Biochemist: The target is a GDSL-like lipase/acylhydrolase from Lactobacillales.

Target sequence: MKIDHTLEKPIHTSYTLHLIDETRRPFILICPGGGYTHLAYEKEGLAIQMWLNEAGYHTGILAYQVQHIHYKTFLSDIEKIMSELRTHPVLDQIFVLGFSAGAHVAGLIGSKISPRPDGLLLAYPVVSFVEPFSHRGSWQNLLGETASFELRSQFSLEKIVDTKTPPCFIWHTITDQAVPVENSLCLLTALKAKQVPVECHLFPEGRHGLGILPEVPHLLQWQGLAENWLKERQSQNERY

Starting nanobody, numbered sequentially: EVQLVESGGGLVQAGGSLRLSCVASGIDARKYDLAWYRQPPGNERDWVATIFSGIPDYADSVKGRFTVSRDNAKNTLYLQMNSLEPEDTATYYCWDYAFDIWGQGTLVTVSS

Predicted structure:
Amino acid sequence: MKIDHTLEKPIHTSYTLHLIDETRRPFILICPGGGYTHLAYEKEGLAIQMWLNEAGYHTGILAYQVQHIHYKTFLSDIEKIMSELRTHPVLDQIFVLGFSAGAHVAGLIGSKISPRPDGLLLAYPVVSFVEPFSHRGSWQNLLGETASFELRSQFSLEKIVDTKTPPCFIWHTITDQAVPVENSLCLLTALKAKQVPVECHLFPEGRHGLGILPEVPHLLQWQGLAENWLKERQSQNERY
Amino acid sequence: EVQLVESGGGLVQAGGSLRLSCVASGIDARKYDLAWYRQPPGNERDWVATIFSGIPDYADSVKGRFTVSRDNAKNTLYLQMNSLEPEDTATYYCWDYAFDIWGQGTLVTVSS
Repeated sequence: MKIDHTLEKPIHTSYTLHLIDETRRPFILICPGGGYTHLAYEKEGLAIQMWLNEAGYHTGILAYQVQHIHYKTFLSDIEKIMSELRTHPVLDQIFVLGFSAGAHVAGLIGSKISPRPDGLLLAYPVVSFVEPFSHRGSWQNLLGETASFELRSQFSLEKIVDTKTPPCFIWHTITDQAVPVENSLCLLTALKAKQVPVECHLFPEGRHGLGILPEVPHLLQWQGLAENWLKERQSQNERY
Repeated sequence: EVQLVESGGGLVQAGGSLRLSCVASGIDARKYDLAWYRQPPGNERDWVATIFSGIPDYADSVKGRFTVSRDNAKNTLYLQMNSLEPEDTATYYCWDYAFDIWGQGTLVTVSS
């Protein structure tokens, strides 16, 4: 079942739901990448939705604002969407899975707005907006070409994660030349410092943005690792 | 030096066709995930088409009329534009997803 939900102008943030059935199930909100200029909707949205629906999860795809972004309305729109999702009758736990710049969005959802999700999965994430390894296009598109160091710091995931940031699953490749692996490494360090549970998988080779594409078969292991991590998160919640 | 160079623009009558090329230099074409954007006069850049790992995707306004393809041996991205309309008049840019690099653009003018 697919439901399109577009928020009021001047904002253009929307989401779709892809429910397996009418039973209560864990839910994954998917945030495609694209450097805050475009949404890689097919490879980092629809392909992921199909995989996770087959794996037994309700899913949604977040079509967040790109290009000329007003970052305050960007945040407030997503906060409204997360509130709606948290009250949905068939969505149990809510996870957010993001790719590249979409992983930066997922991190903001987990650390800067409310309500917080139950877990984050971050694939080759854009993390820092201040370090030399930052993805310059992403912070320029989100915050403006002349964004100050202070503003960029307020959106750098390694600087904003806190003790309430939910458990994280991260994967990245060592050879990613577009979003250097140091993004994941600095986030890992920051999450550890806040005692946030984190699992991180670093693979030796693979260009940026491969998602679940079979170009480098060794990388496809991340799907099984993510599914196991998701099951672990569900089992821990059931104990209470 | 990493560069993206577009070519093939020009003046064409409505209903006509053009083929644009984007030649990448200074980097391995297998590491490029390239897209076409366009900027109509006085307007902002709009996404046109992407090809990533052989999978094309298109903006609704060009679907069925434009075809994106890539020749990795030549480090070249192509945009075949058929059934051109005056609304397709724009400067067309090649863009690299991973490194956020833009070409200088090639002008397409579609006359009535």

Structural biologist: The structures and binding effects discussed here are all inferred by computation, not measured.

Biochemist: What happens in the first round, with the binder changes S53N, W95H and Y97K?

Structural biologist: The variant ranks lower, so the starting design stays as the reference. In CDR2, S53 hydrogen-bonds to target R207 and E215. In CDR3, W95 grazes target G34 and T37, while Y97 lies against target G34 and H208 and hydrogen-bonds to S100. Trading that ring for a flexible, charged lysine may cost packing, but the variant cannot be placed reliably, and the three changes cannot be separated.

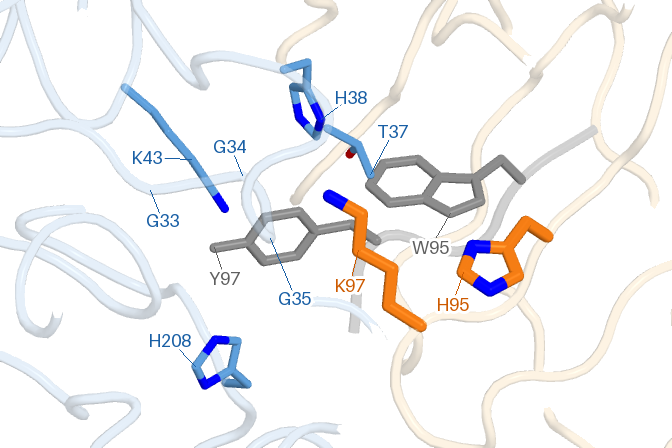
Y97K and W95H near target G34, T37 and H208, with old side chains gray, new ones orange and target residues blue. Throughout, dashed lines are the polar contacts of just the one model drawn; the description keeps to bonds found in a majority of the models.

Biochemist: And F52E with Y97H?

Structural biologist: The predicted effect is negative, and the new contacts are uncertain. F52, in CDR2, rests against target K43, R207, G209 and L213. Glutamate might seem to suit the two basic residues, but their long hydrocarbon stems can also cradle a ring. Histidine at 97 is smaller and more polar than tyrosine, so either change could be responsible.

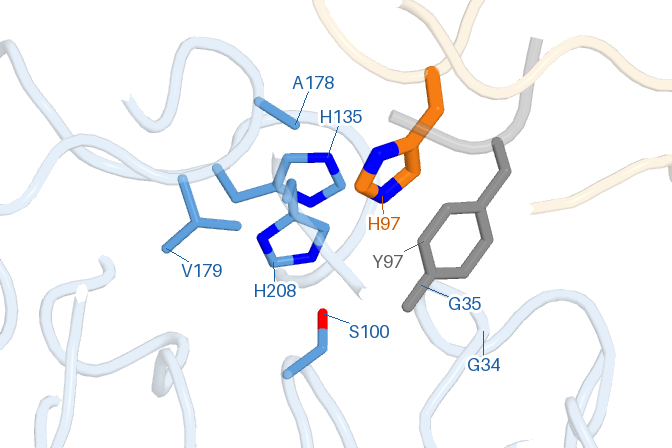
Y97H beside target G34, S100 and H208.

Biochemist: What about Y97F alone?

Structural biologist: It is predicted to bind more tightly and becomes the reference. Removing the hydroxyl gives up the hydrogen bond to target S100, but the ring now nestles among target G35, H135, A178, V179 and H208, and its backbone hydrogen-bonds to H135. Elsewhere, binder W47 gains a backbone hydrogen bond to target Q67, and binder I55 meets target L213. I infer that a nonpolar ring seats better in this pocket.

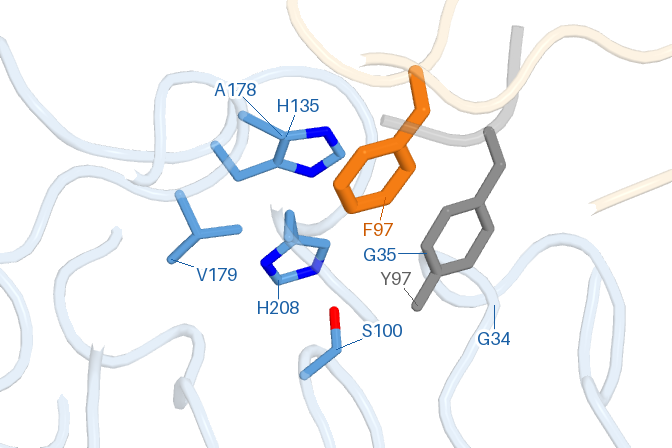
Y97F among target S100, H135, A178, V179 and H208.

Biochemist: How does F52W fare together with F97Y?

Structural biologist: That pair ranks lower, with no dependable binding arrangement. F52 in the reference touches target K43, L213 and the stretch from R207 to L210, where a larger tryptophan may be crowded. But restoring tyrosine at 97 reverses the previous gain, which could account for the result by itself.

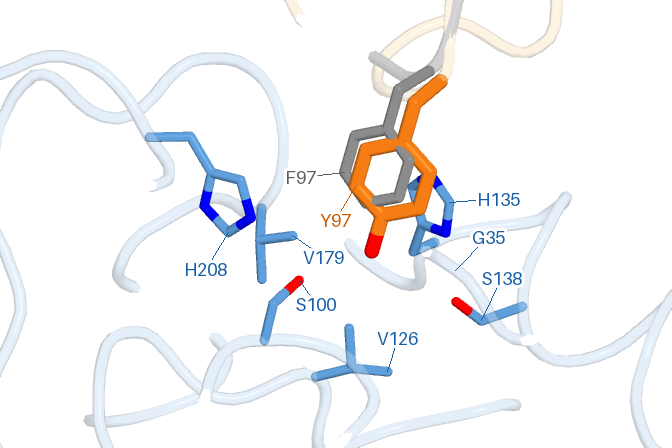
F97Y, laid onto the earlier design's pose, near target S100, H135 and H208.

Biochemist: Next are R30S, S53T and F97L.

Structural biologist: Together they are expected to reduce affinity sharply. R30, in CDR1, bonds to target R207 through its backbone, which serine could also do. Threonine keeps the hydroxyl of S53 but adds a branch near target R207 and E215. Leucine is nonpolar yet lacks the flat face that F97 offers target H135 and H208. That is a plausible cause, though no trustworthy pose emerges to support it.

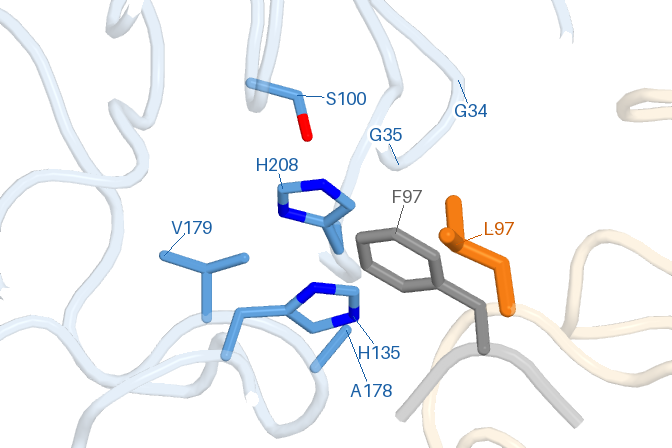
F97L beside target H135, V179 and H208.

Biochemist: What does T50S do?

Structural biologist: It is predicted to bind more weakly. T50, in CDR2, only brushes target H38, and serine removes just a methyl group. That contact hardly explains why the placement becomes uncertain; perhaps the branched side chain helps support the binder's own strand.

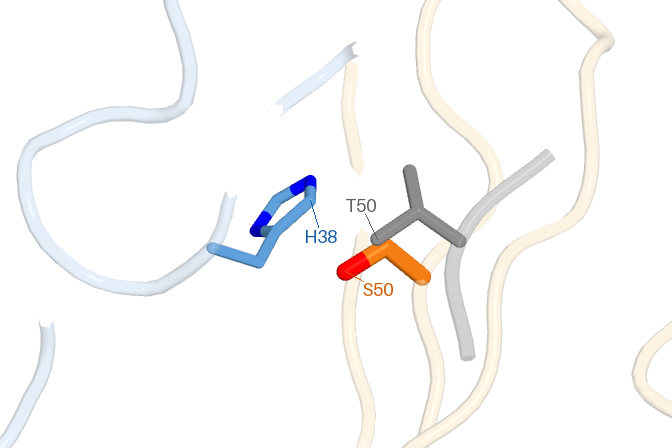
T50S next to target H38.

Biochemist: And D33E with D100N?

Structural biologist: This variant ranks higher, and both changes carry forward. D33, in CDR1, has no consistent partner in the reference, whereas the longer glutamate reaches target H38 with a hydrogen bond. In CDR3, D100 lies against target G137; the neutral asparagine, able to donate as well as accept, hydrogen-bonds to target Q140. Either new bond may help, even though binder Y32 loses its packing against target Q177.

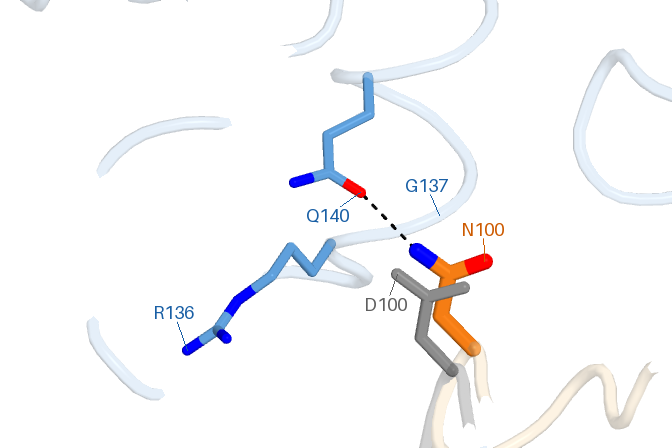
D100N near target R136, G137 and Q140.

Biochemist: What comes of K31Q, T50V and D57E?

Structural biologist: The predicted effect is positive, giving a new reference. In CDR2, D57 touches target A40 and E42 and bonds to the E42 backbone, despite their like charges. E57 extends both the packing and the backbone bonding to target Y41, perhaps thanks to its longer reach. V50 keeps the branched shape and the contact with target H38, without the hydrogen bond T50 has by now acquired. Position 31, in CDR1, goes from a backbone bond with target R207 to a glancing touch, and binder Y32 returns to target Q177. The credit belongs to the set.

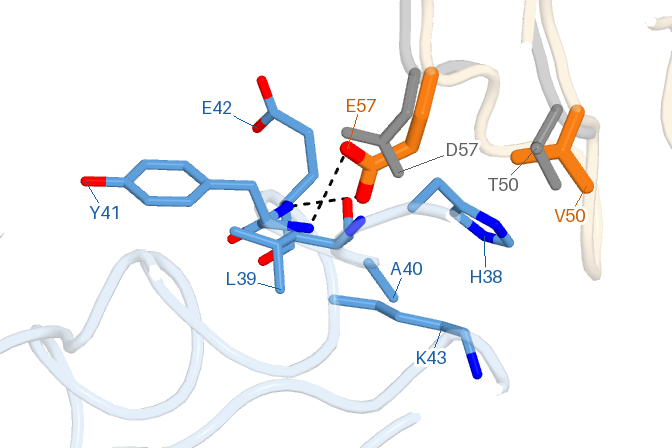
D57E and T50V along target H38, A40, Y41 and E42.

Biochemist: How about Y32K and F97A?

Structural biologist: The variant ranks far lower and cannot be positioned with confidence. Y32 both leans against and hydrogen-bonds to target Q177, a combination that lysine may struggle to reproduce. Alanine at 97 would leave the space between target H135, V179 and H208 largely empty. Two interface rings disappear at once, so their shares are unknown.

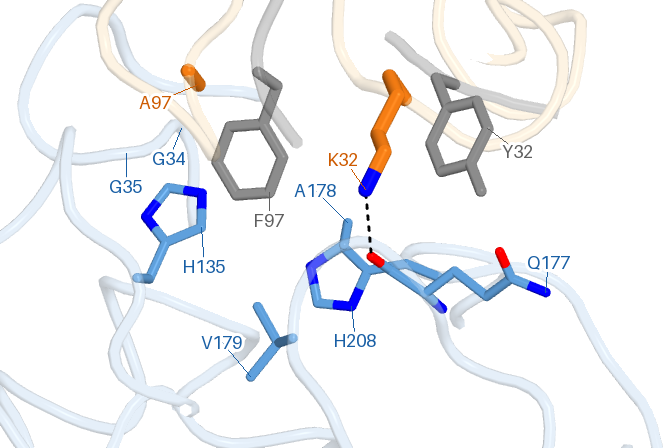
F97A and Y32K near target H135, Q177 and H208.

Biochemist: And S53E with E57I?

Structural biologist: They are expected to reduce affinity substantially. S53 hydrogen-bonds to target E215, so glutamate there could bring two negative charges together. Isoleucine at 57 has no side-chain group to bond with the backbone of target Y41 and E42. Both explanations rest on the old contacts, since the new ones are unresolved.

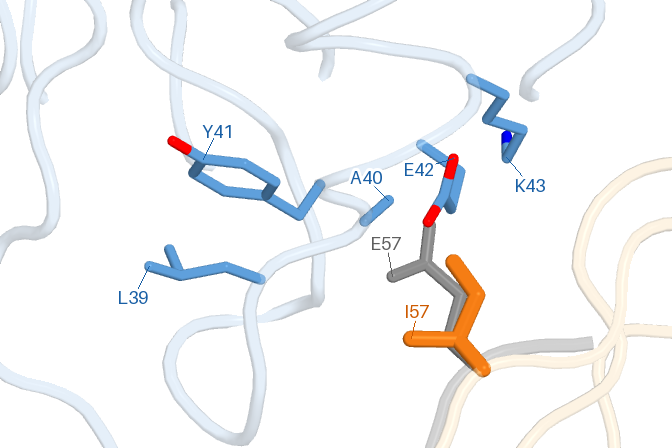
E57I, laid onto the earlier design's pose, beside target A40, Y41 and E42.

Biochemist: What follows from F52Y, I55V and F97E?

Structural biologist: The variant is predicted to bind much more weakly, and its pose is unclear. Tyrosine adds a hydroxyl where F52 meets target L210 and L213. Valine shortens I55, which reaches from CDR2 to target E42 and L213. Glutamate at 97 would put a charge beside nonpolar target A178 and V179. I suspect that most, but it is not tested alone.

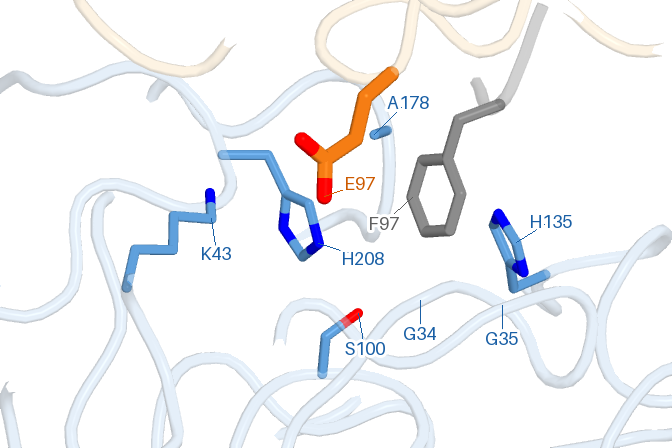
F97E near target S100, H135, A178 and H208.

Biochemist: What about E33Q and A98L?

Structural biologist: The predicted effect is strongly negative. E33 hydrogen-bonds to target H38, and glutamine keeps the length while dropping the charge. A98, in CDR3, sits against target A178, where leucine may be too bulky. Without a reliable model of the complex, either remains possible.

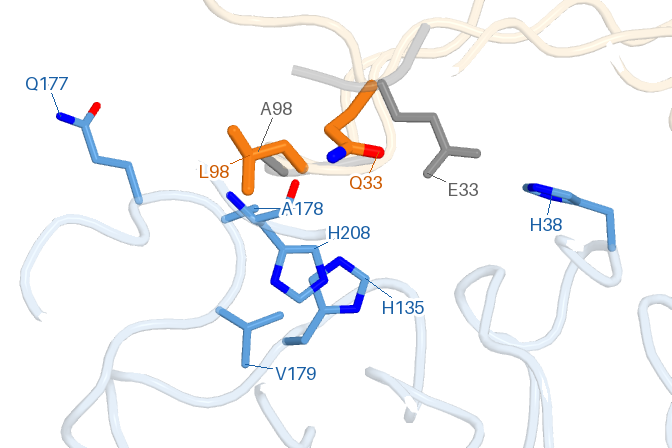
A98L and E33Q, laid onto the earlier design's pose, near target H38 and A178.

Biochemist: And A29V with G54T?

Structural biologist: This pair ranks higher and becomes the reference. Neither position, in CDR1 and CDR2 respectively, keeps a steady hold on the target before or after. Binder R45 even loses a backbone bond to target H68, and binder W95 its packing against target T37. The contacts do not explain the gain, though branched side chains might stiffen the loops.

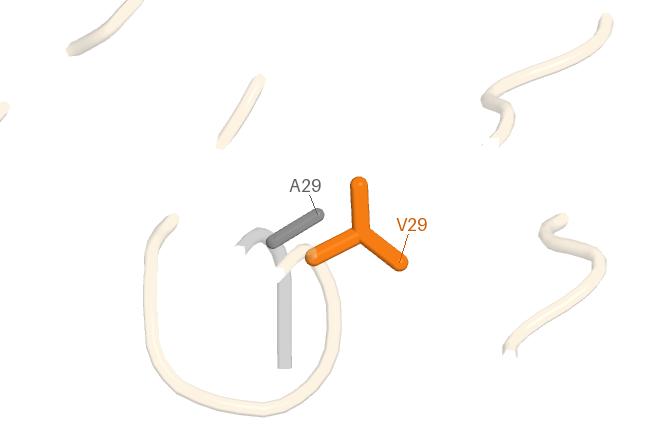
A29V, with no target residue close enough to be drawn.

Biochemist: What does W95L do?

Structural biologist: It is expected to reduce affinity greatly, so the reference stands. W95 only skims target T37, and leucine has no lasting target contact. Yet binder F97 loses its packing with target G35, H135 and A178 and meets target H38 instead. The tryptophan apparently acts as a brace that keeps F97 in its pocket.

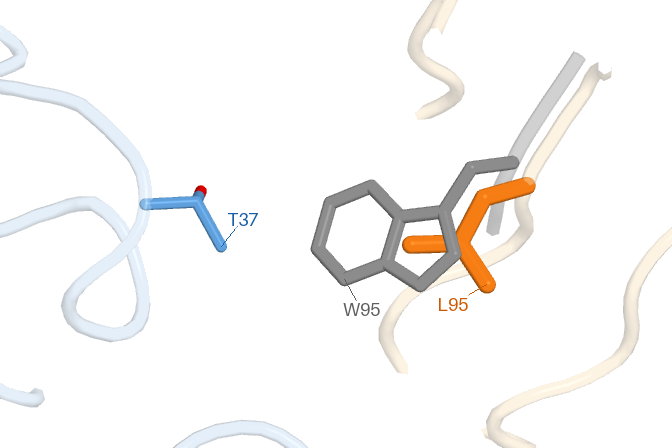
W95L near target T37.

Biochemist: Which design comes out best overall?

Structural biologist: The one carrying A29V, K31Q, D33E, T50V, G54T, D57E, Y97F and D100N. It ranks far higher than the start, and its predicted interface is confident.

Final sequence: EVQLVESGGGLVQAGGSLRLSCVASGIDVRQYELAWYRQPPGNERDWVAVIFSTIPEYADSVKGRFTVSRDNAKNTLYLQMNSLEPEDTATYYCWDFAFNIWGQGTLVTVSS

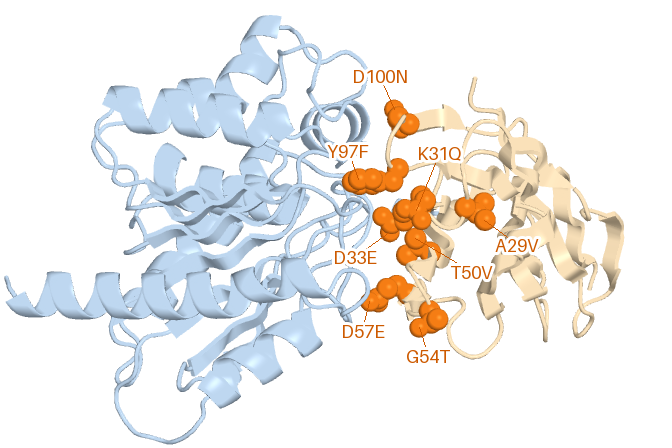
The whole final complex, with the target pale blue, the binder pale orange and side chains that differ from the start as orange spheres.

Biochemist: So what does this target want from a binder?

Structural biologist: The predictions favor phenylalanine at binder position 97, between target H135, V179 and H208, with tryptophan at 95 apparently supporting it. They also favor a branched residue at 50, beside target H38, where threonine outranks serine and valine is carried forward. Those preferences have support from single changes.

The others are more tentative. Binder F52 and I55 supply nonpolar surface around target L213, and a small A98 fits against target A178. Polar partners surround them: binder E57 for the backbone of target Y41 and E42, Y32 for target Q177, N100 for target Q140, and the R30 backbone for target R207. In the framework, binder Y37 meets target T37, E44 and D46 bond to target H68, and W47 lies against target H38. Binder E33 is retained, though its bond to target H38 is not among the final contacts.

The predictions argue against leucine at 95, serine at 50 and a hydroxyl on the ring at 97. From combined changes only, they also discourage charged or smaller residues at 97, replacing F52 or Y32, extra bulk at 98, an acid at 53 facing target E215, and a nonpolar residue at 57.